# Stepwise substitutions in a nanobody against uridine kinase

The target was uridine kinase from Bacillaceae: MENIVLNIISKAKIDNRFILGIDGLSRSGKTTLVKKVSKDSQDKKTPFYVFHMDDHIVEHDKRYNTGYKEWFEYYHLQWDVQWDVQWLIDHFFKKLKEASELKLPFYDKESDTPIYRNIKLSSKCIILIEGVFIQRSEWKRFFDYVVFLDCPRDKRFLRESSSTQKNVEKFRNRYWKAEDYYLITEGPINQADLVIKEKERF

The starting nanobody, numbered sequentially along its chain, was: QVQLQESGGGLVQAGGSLRLSCAASGYTFSITVMGWYRQAPGKEREFVAAIDTDGYTVYADSVKGRFTISRDNAKNTVYLQMNSLKPEDTAVYYCAALTHDEYGRLYWGQGTQVTVSS

Predicted complex (target, then binder):
């Protein structure tokens, strides 16, 4: 899995910036893969930047108990209260190819608030973005390449806490419904440039 | 594994109606969502409508108000009632089914032609 991603990066013509998306459903191993790739890439000369979409979510009261269905909150309201995700388009995605600096809110769990950071970007670099639902039509065009991590739902669910596993109906109504919505409406497995399958359950 | 068989396509005049159906067979796990895509010549396959086991529906903007999706969960059969048809609706219509067997898989039917003449 890691070697496949490293090979994609090594074959990229880095005249300016290469924007690589790591898509996959919750608990598909995206974050672990990105950490391994990032560690191994920092020993190279090309600057490497990692963005986790979960760092850029809105405050809790804007994504929970909003009056919308829970799956809608998870799919549409995690990153923008207008549910069209336009803020990230204007302040992050549109700037990835050319901006020398980004000013982005980072969600702080302890305070439940965004904390703005300035991030300097090299003119020649690799930008790796990982998250759920990143192949939504509003964002897909900003990636040079997308890898989808295809992991069985049952295996991903076993990675949740024991308390979460005891309340499967609540989990289904928020997370699995949003996942199913994504899979059927956007077809991310079909539109990804590469699909990496994890082995089926035990 | 999962096999999808569409029916109900054909030729119809603009303003007319058609009803598509699609039956699933060969499944070993629940089909959580069923739906329809379409593909016009020279264009990419596009989403049309979907329905889950709870009856929740989603429509593409281009068909909202004209098309109605419905489902018989016991038969794992999905229907698409297409009213007020336009020449722009001319396409091969593909049934789609989502199941979570080994990998959250989206299965496709062979497609059925819908042609709307002006």
């Amino acid at each position: 899995m890691e070697n496949i991603v490293l090979n994609i990066i090594s074959k990229a013509k880095i005249d300016n910036r290469f924007i690589l998306g790591i898509d996959g459903l919750s608990r598909s191993g995206k974050t672990t893969l990105v950490k391994k790739v990032s560690k191994d890439s920092q020993d190279k000369k090309t600057p490497f930047y990692v963005f986790h979409m979960d760092d850029h979510i809105v405050e809790h009261d804007k994504r929970y108990n909003t009056g919308y269905k829970e799956w809608f909150e998870y799919y549409h309201l995690q990153w923008d209260v207008q549910w069209d995700v336009q803020w990230l388009i204007d302040h992050f995605f549109k700037k990835l190819k050319e901006a020398s600096e980004l000013k982005l809110p980072f969600y702080d769990k302890e305070s439940d608030t965004p904390i703005y950071r300035n991030i300097k970007l090299s003119s020649k670099c690799i930008i790796l973005i990982e998250g759920v639902f990143i192949q939504r039509s509003e964002w897909k065009r900003f990636f040079d390449y997308v890898v989808f991590l295809d992991c069985p739902r049952d295996k991903r669910f076993l990675r949740e806490s024991s308390s979460t596993q005891k309340n499967v109906e609540k989990f289904r109504n928020r997370y699995w419904k949003a996942e199913d919505y994504y899979l059927i409406t956007e077809g991310p497995i079909n539109q990804a440039d590469l699909v990496i399958k994890e082995k089926e359950r035990f | 594994q999962v096999q999808l068989q569409e029916s109900g396509g054909g030729l119809v005049q603009a303003g007319g109606s058609l009803r598509l159906s699609c039956a699933a067979s060969g499944y070993t796990f629940s089909i959580t969502v069923m739906g329809w895509y379409r593909q016009a010549p020279g264009k990419e396959r596009e989403f049309v409508a979907a329905i889950d086991t709870d009856g929740y529906t989603v429509y593409a903007d281009s068909v909202k108000g004209r098309f109605t999706i419905s489902r018989d969960n016991a038969k794992n059969t999905v229907y698409l009632q297409m009213n007020s048809l336009k020449p722009e609706d001319t396409a091969v219509y593909y049934c789609a089914a989502l199941t979570h067997d080994e990998y959250g898989r989206l299965y496709w039917g062979q497609g059925t032609q819908v042609t709307v003449s002006s």

All structures and outcomes described here were computed, and none was measured in the laboratory.

## Step 1

The nanobody substitutions p.Val58Tyr (CDR2) and p.Glu102Met (CDR3) gave a large predicted loss against the starting design. Tyr58 kept valine's contact with target Tyr181 and added Trp71, while Met102 traded a like-charge encounter with target Glu200 for packing against Pro152. However, binder Thr32, Asp52 and His100 lost polar links to target Asp180, Lys177 and Arg153, respectively, which may have outweighed the new packing.

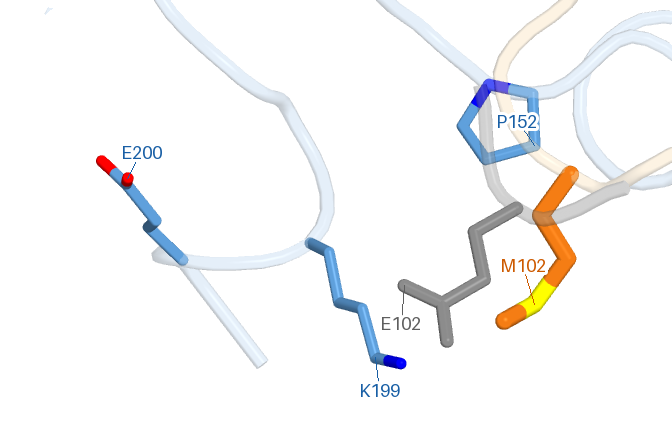
The p.Glu102Met site, with the old side chain gray, the new one orange, and target Pro152, Lys199 and Glu200 blue. In every panel, a dashed line is a polar contact in that particular model; some don't hold up in repeat predictions, and the text doesn't count them.

## Step 2

Together, p.Val33Leu (CDR1) and p.Leu106Tyr (CDR3) were predicted to weaken binding greatly. Both original residues rested against target Ile184, and Val33 also met Asp180. Larger side chains may have crowded this helical patch, but the variant could not be placed reliably enough to tell.

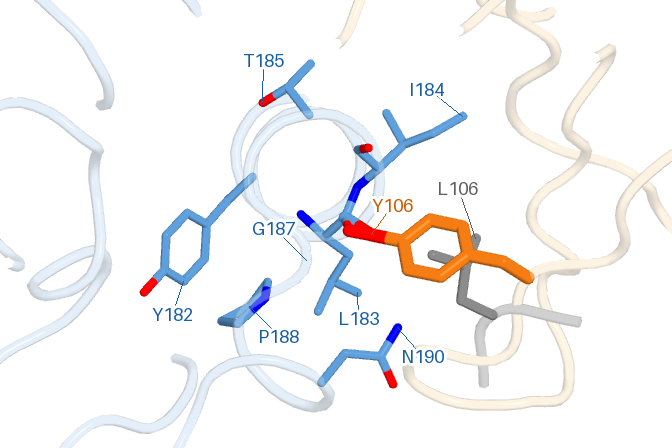
The p.Leu106Tyr site with target Leu183, Ile184 and their neighbours.

## Step 3

With p.Tyr56Trp (CDR2) and p.Glu102Lys, predicted affinity was about unchanged, and the starting design remained the current lead. Trp56 extended tyrosine's packing on target Trp71 to Tyr181. Lys102 removed the like-charge pairing with target Glu200 but only grazed Pro152 and Arg153. These plausible changes brought no net benefit.

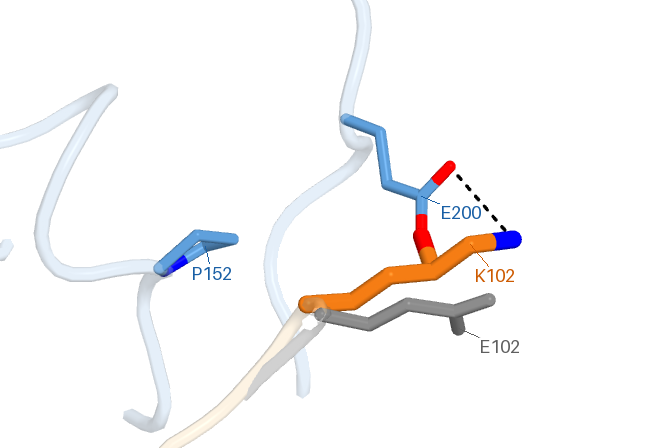
Target Pro152 and Glu200 near p.Glu102Lys.

## Step 4

Combining p.Phe29Ser (CDR1) with p.Tyr56Asp produced a predicted gain, and both were carried into the current lead. Tyr56 had lain against target Trp71, whereas Asp56 formed salt bridges with target Lys69, in a loop, and Lys177, in a helix. Binder Asp54 also gained packing against that Lys177. Position 29 had no lasting target contact before or after, so charge pairing was the likelier explanation, although neither substitution was tried alone.

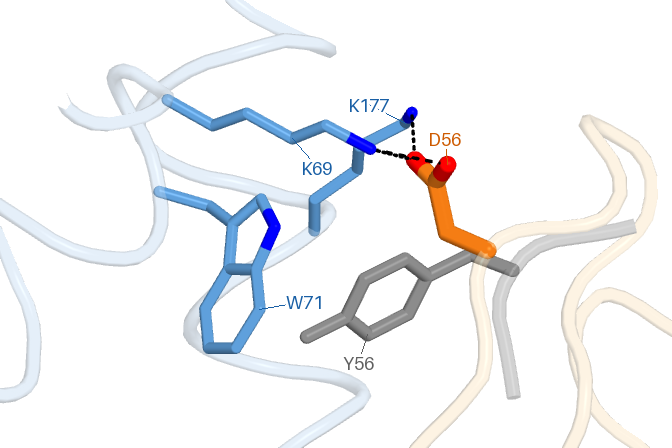
The p.Tyr56Asp site with target Lys69, Trp71 and Lys177.

## Step 5

The CDR3 pair p.His100Arg and p.Tyr103Phe left the nanobody far less likely to bind, by the model. His100 had hydrogen-bonded to target Arg153 and Asp180, while Arg100 found no steady partner. Phe103 still met target Asp150 and Pro152 and reached Glu200, but lost packing on Cys151, Lys197 and Glu198, along with the hydrogen bond to the Glu198 backbone. Even related side chains failed to preserve these bonds.

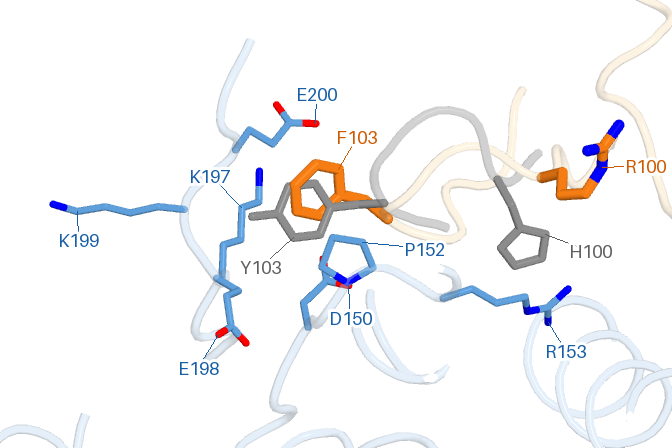
The p.Tyr103Phe and p.His100Arg sites with target Asp150, Pro152, Arg153 and Glu198.

## Step 6

Predicted affinity after p.His100Asp and p.Gly104Tyr, both in CDR3, was much lower. Where glycine had hardly reached the target, Tyr104 packed against Pro152, Arg153 and Leu183 and hydrogen-bonded to Arg153. Yet Asp100 kept none of histidine's contacts, and binder Tyr103 stopped packing on target Glu198. The added contacts apparently could not compensate.

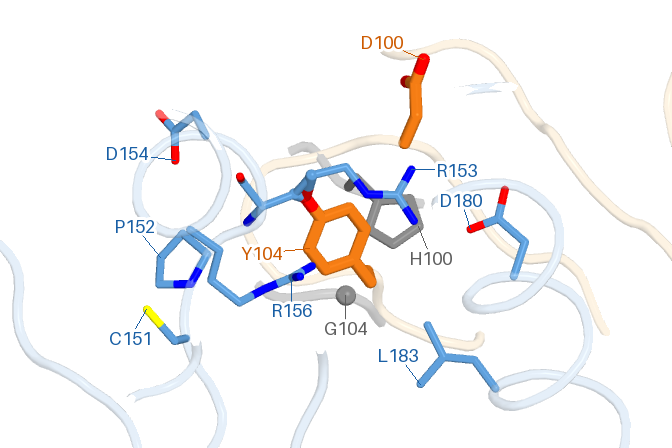
Target Pro152, Arg153, Asp180 and Leu183 around p.Gly104Tyr and p.His100Asp.

## Step 7

Introducing p.Met34Phe (CDR1) and p.Leu98Val (CDR3) led to a predicted loss. Position 34 only brushed target Ile184 in either form. The shorter Val98 retained target Leu183 but exchanged Asp180 for Ile184. Leucine's reach may have mattered, or Phe34 may have disturbed the nanobody's own packing.

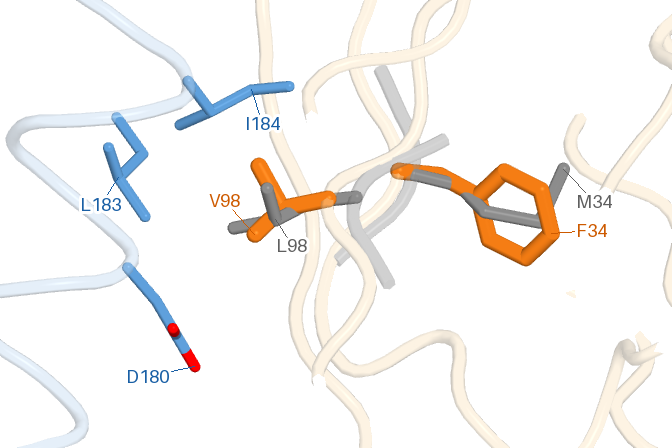
The p.Leu98Val and p.Met34Phe sites with target Asp180, Leu183 and Ile184.

## Step 8

The substitutions p.Thr32Asn (CDR1) and p.Leu98Met were predicted to weaken binding sharply. In the current lead, both positions converged on target Asp180, Thr32 through a hydrogen bond and Leu98 through packing. The variant yielded no trustworthy bound arrangement, so disruption there remained conjecture.

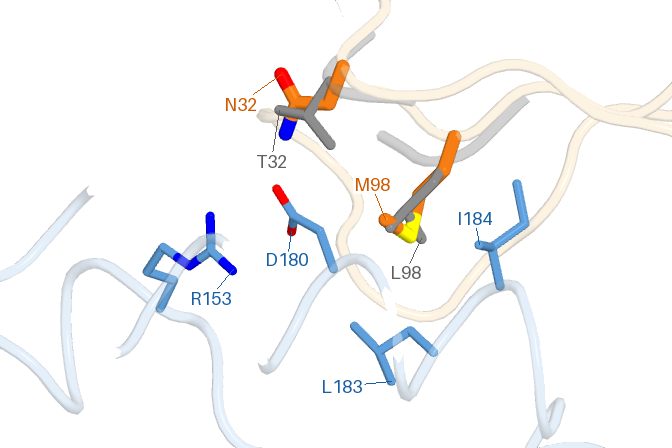
Target Arg153, Asp180, Leu183 and Ile184 beside p.Leu98Met and p.Thr32Asn.

## Step 9

Pairing p.Asp56Gly with p.Leu98Lys brought a large predicted loss. Glycine removed the carboxylate that had bridged target Lys69 and Lys177, and lysine put a charge where leucine had packed against target Asp180 and Leu183. Either could have been costly, but the modelled complex was too uncertain to show new contacts.

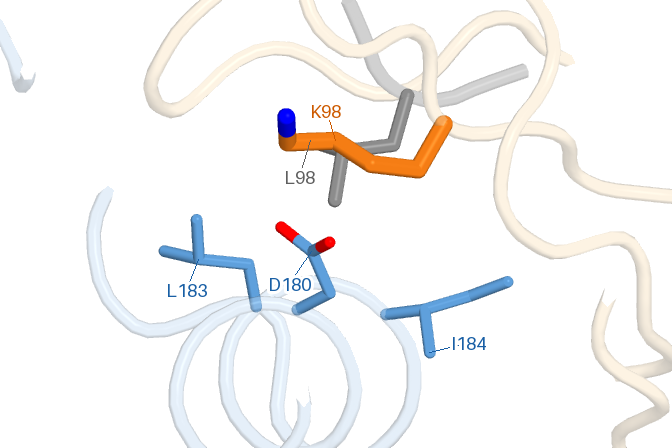
The p.Leu98Lys site with target Asp180, Leu183 and Ile184.

## Step 10

With p.Asp54Glu (CDR2) and p.His100Leu, predicted affinity was far lower. Glu54 kept the salt bridge to target Lys177 but not the one to Arg172, and binder Asp52 lost its own bridge. Leu100 could not reproduce histidine's hydrogen bonds and made no stable contact. Damage in either loop could have accounted for the result.

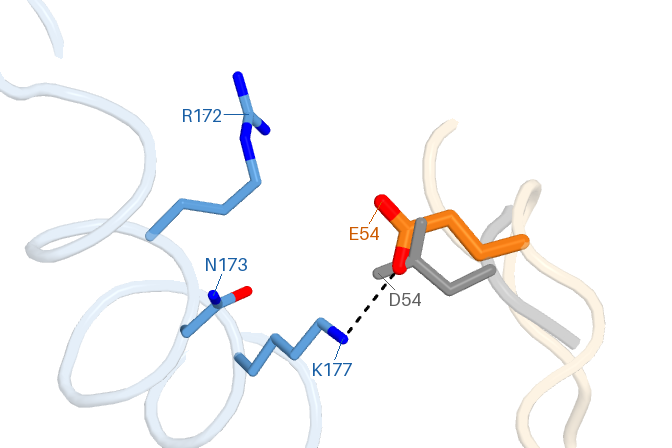
Target Arg172, Asn173 and Lys177 around p.Asp54Glu.

## Step 11

A variant carrying p.Asp54Thr and p.Ala96Tyr (CDR3) was much less likely to bind, by the model. Threonine lacked the charge that had paired with target Arg172 and Lys177, and tyrosine added bulk where alanine had just skimmed target Ile184. Without a dependable structure, neither explanation could be checked.

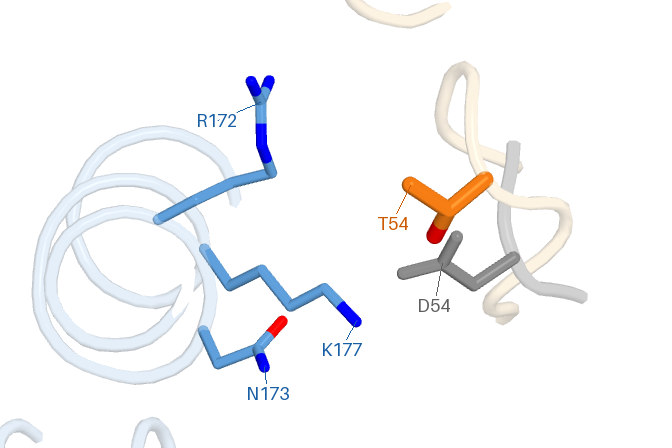
The p.Asp54Thr site with target Arg172, Asn173 and Lys177.

## Step 12

For p.Thr32Ala with p.Tyr103Pro, the outcome was a predicted loss. Ala32 lacked threonine's hydroxyl and lost the hydrogen bond to target Asp180. Pro103 touched only Pro152 of the broad target surface that tyrosine had covered, and the bond to the Glu198 backbone disappeared. Both changes plausibly contributed.

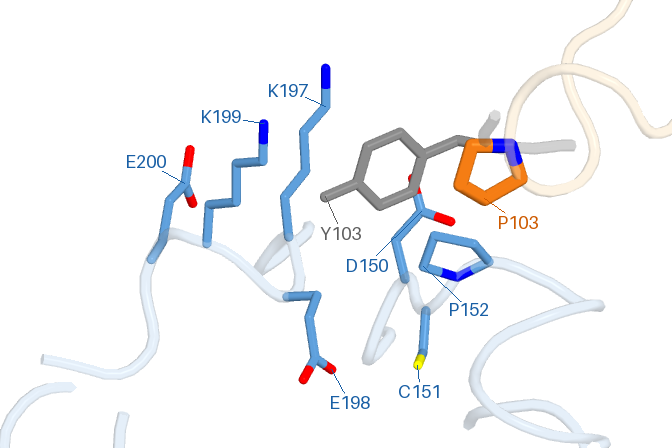
Target Asp150, Pro152, Lys197 and Glu198 near p.Tyr103Pro.

## Step 13

The combination of p.Asp52Ser (CDR2) and p.Tyr103Asn lowered predicted affinity. Ser52 gave up the salt bridge to target Lys177, while binder Asp54 and Asp56 lost bridges to target Arg172 and Lys177, respectively, suggesting that the acidic residues worked as a group. Asn103 replaced tyrosine's extensive packing with only glancing contact at target Asp150 and Ile189.

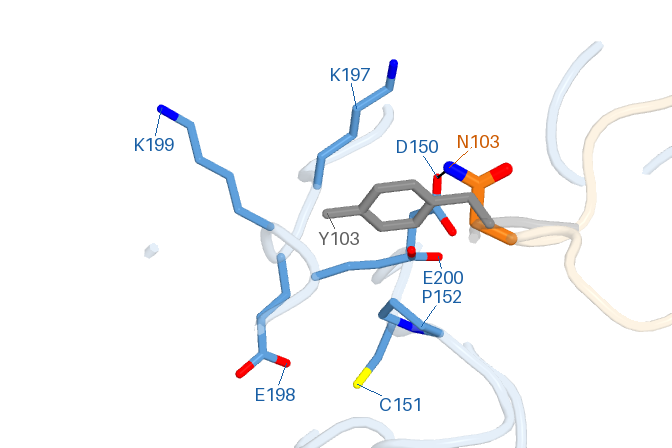
The p.Tyr103Asn site with target Asp150, Pro152, Lys197 and Glu198.

## Step 14

In CDR3, p.Gly104Pro and p.Leu106Ile were predicted to strengthen binding, and both entered the current lead. Glycine had scarcely met target Asp150 and Ile189, whereas Pro104 settled against both and against Leu183. Proline also restricts backbone motion, which may have steadied the loop. Ile106 kept leucine's contact with target Ile184, and its share of the gain could not be separated.

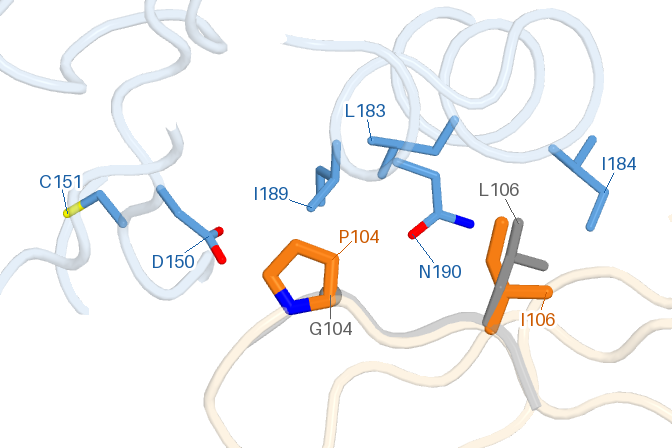
Target Asp150, Leu183, Ile184 and Ile189 around p.Gly104Pro and p.Leu106Ile.

## Step 15

Adding p.His100Arg and p.Glu102Trp to the current lead caused a steep predicted loss. Arg100 merely brushed target Arg153, without histidine's hydrogen bonds. Trp102 kept glutamate's contact with target Pro152 and added Glu200, but binder Tyr103 lost packing against target Cys151, Pro152 and Glu198. A new salt bridge from binder Arg105 to target Asp150 seemingly fell short of offsetting this.

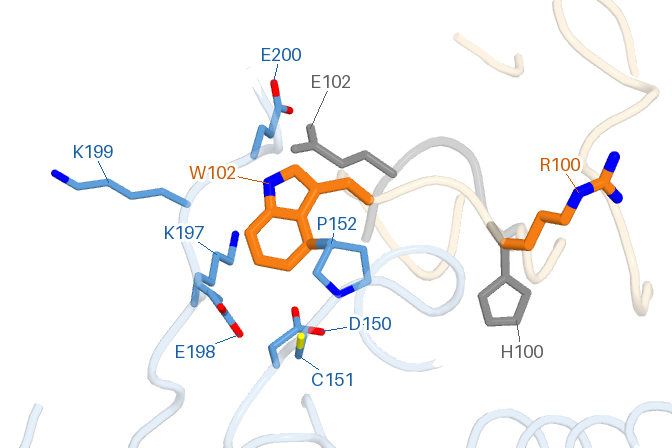
The p.Glu102Trp and p.His100Arg sites with target Pro152, Glu198 and Glu200.

## Step 16

After p.Thr32Leu and p.His100Asn, the model rated the nanobody far less likely to bind. Leu32 touched target Asp180 without threonine's hydrogen bond, and Asn100, although polar, held no steady contact. Asp180 thus lost its bonds to these positions, a probable cost. Binder Pro104 also came away from target Asp150 and Ile189.

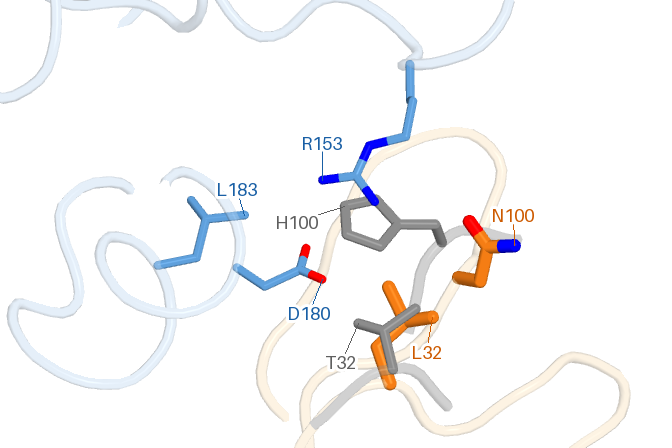
Target Arg153, Asp180 and Leu183 beside p.His100Asn and p.Thr32Leu.

## Step 17

Making p.Leu98Val and p.Tyr103Ile together left predicted affinity much lower. Val98 again shifted from target Asp180 to Ile184. In the current lead, Tyr103 spanned target Asp150 to Pro152 and Lys197 to Lys199, hydrogen-bonding to the backbones of Glu198 and Lys199. Ile103 retained only packing on Asp150 and Lys197, suggesting that hydrophobicity alone was insufficient there.

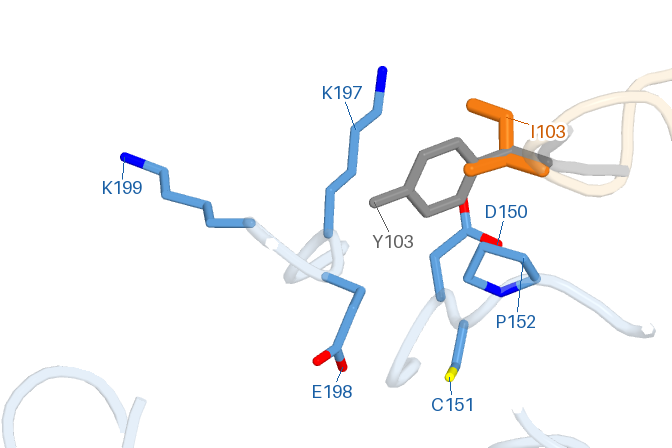
The p.Tyr103Ile site with target Asp150 to Pro152 and Lys197 to Lys199.

## Step 18

The CDR2 substitutions p.Asp56Glu and p.Val58Ile made no clear difference to predicted affinity and were not kept. Glu56 preserved the salt bridges to target Lys69 and Lys177, exchanging a backbone hydrogen bond to Tyr181 for packing and a hydrogen bond with Trp71. Ile58 rested on target Tyr181 as valine had. Charge appeared to matter more than length at position 56.

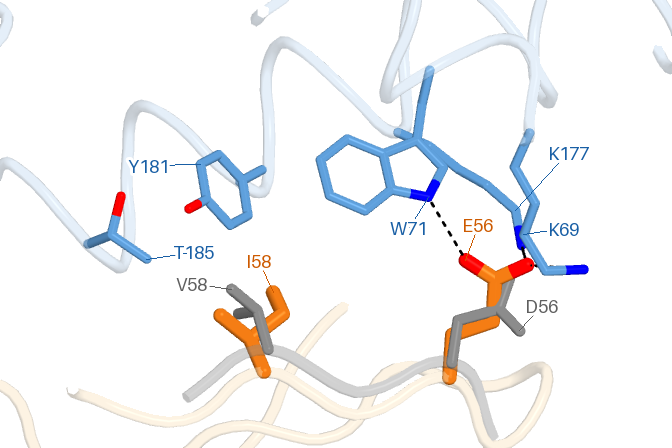
Target Lys69, Trp71, Lys177 and Tyr181 around p.Asp56Glu and p.Val58Ile.

## The resulting design

The best design came from step 14 and carried p.Phe29Ser, p.Tyr56Asp, p.Gly104Pro and p.Leu106Ile. Its predicted affinity was far higher than that of the starting nanobody, and its interface was modelled with confidence.

Its sequence was: QVQLQESGGGLVQAGGSLRLSCAASGYTSSITVMGWYRQAPGKEREFVAAIDTDGDTVYADSVKGRFTISRDNAKNTVYLQMNSLKPEDTAVYYCAALTHDEYPRIYWGQGTQVTVSS

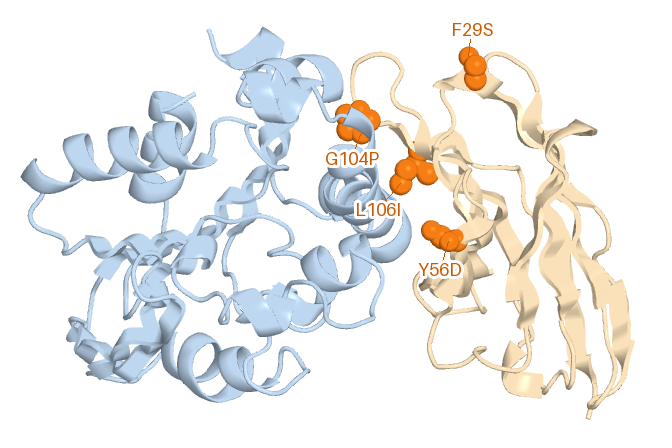
The whole final complex, with the target pale blue, the binder pale orange, and side chains that differ from the start as orange spheres.

## What the predictions favored

In CDR2, the predictions favored acidic side chains facing target Lys69, Arg172 and Lys177: aspartate at binder positions 52 and 54, and aspartate or glutamate at 56.

Around target Arg153 and Asp180, they favored the hydrogen bonds of binder His100 and Thr32. Every variant replacing His100, whether with a basic, acidic, hydrophobic or neutral polar residue, showed a large predicted loss. Tyr103 offered a broad ring and hydrogen bonds to the target backbone, and every variant lacking it also fell behind. Because substitutions came in pairs, these individual preferences remained inferences.

Along target Leu183, Ile184 and Ile189, the preferred surface was nonpolar and modest in size, built from binder Val33, Leu98, Pro104 and Ile106. Framework Tyr37 and Phe47, never varied, engaged the same target helix, as did valine or isoleucine at binder position 58.

The predictions argued against removing the CDR2 acids, replacing His100 or Tyr103, shortening or charging Leu98, and adding bulk near target Ile184. New contacts tended to help only when the existing hydrogen bonds and salt bridges survived.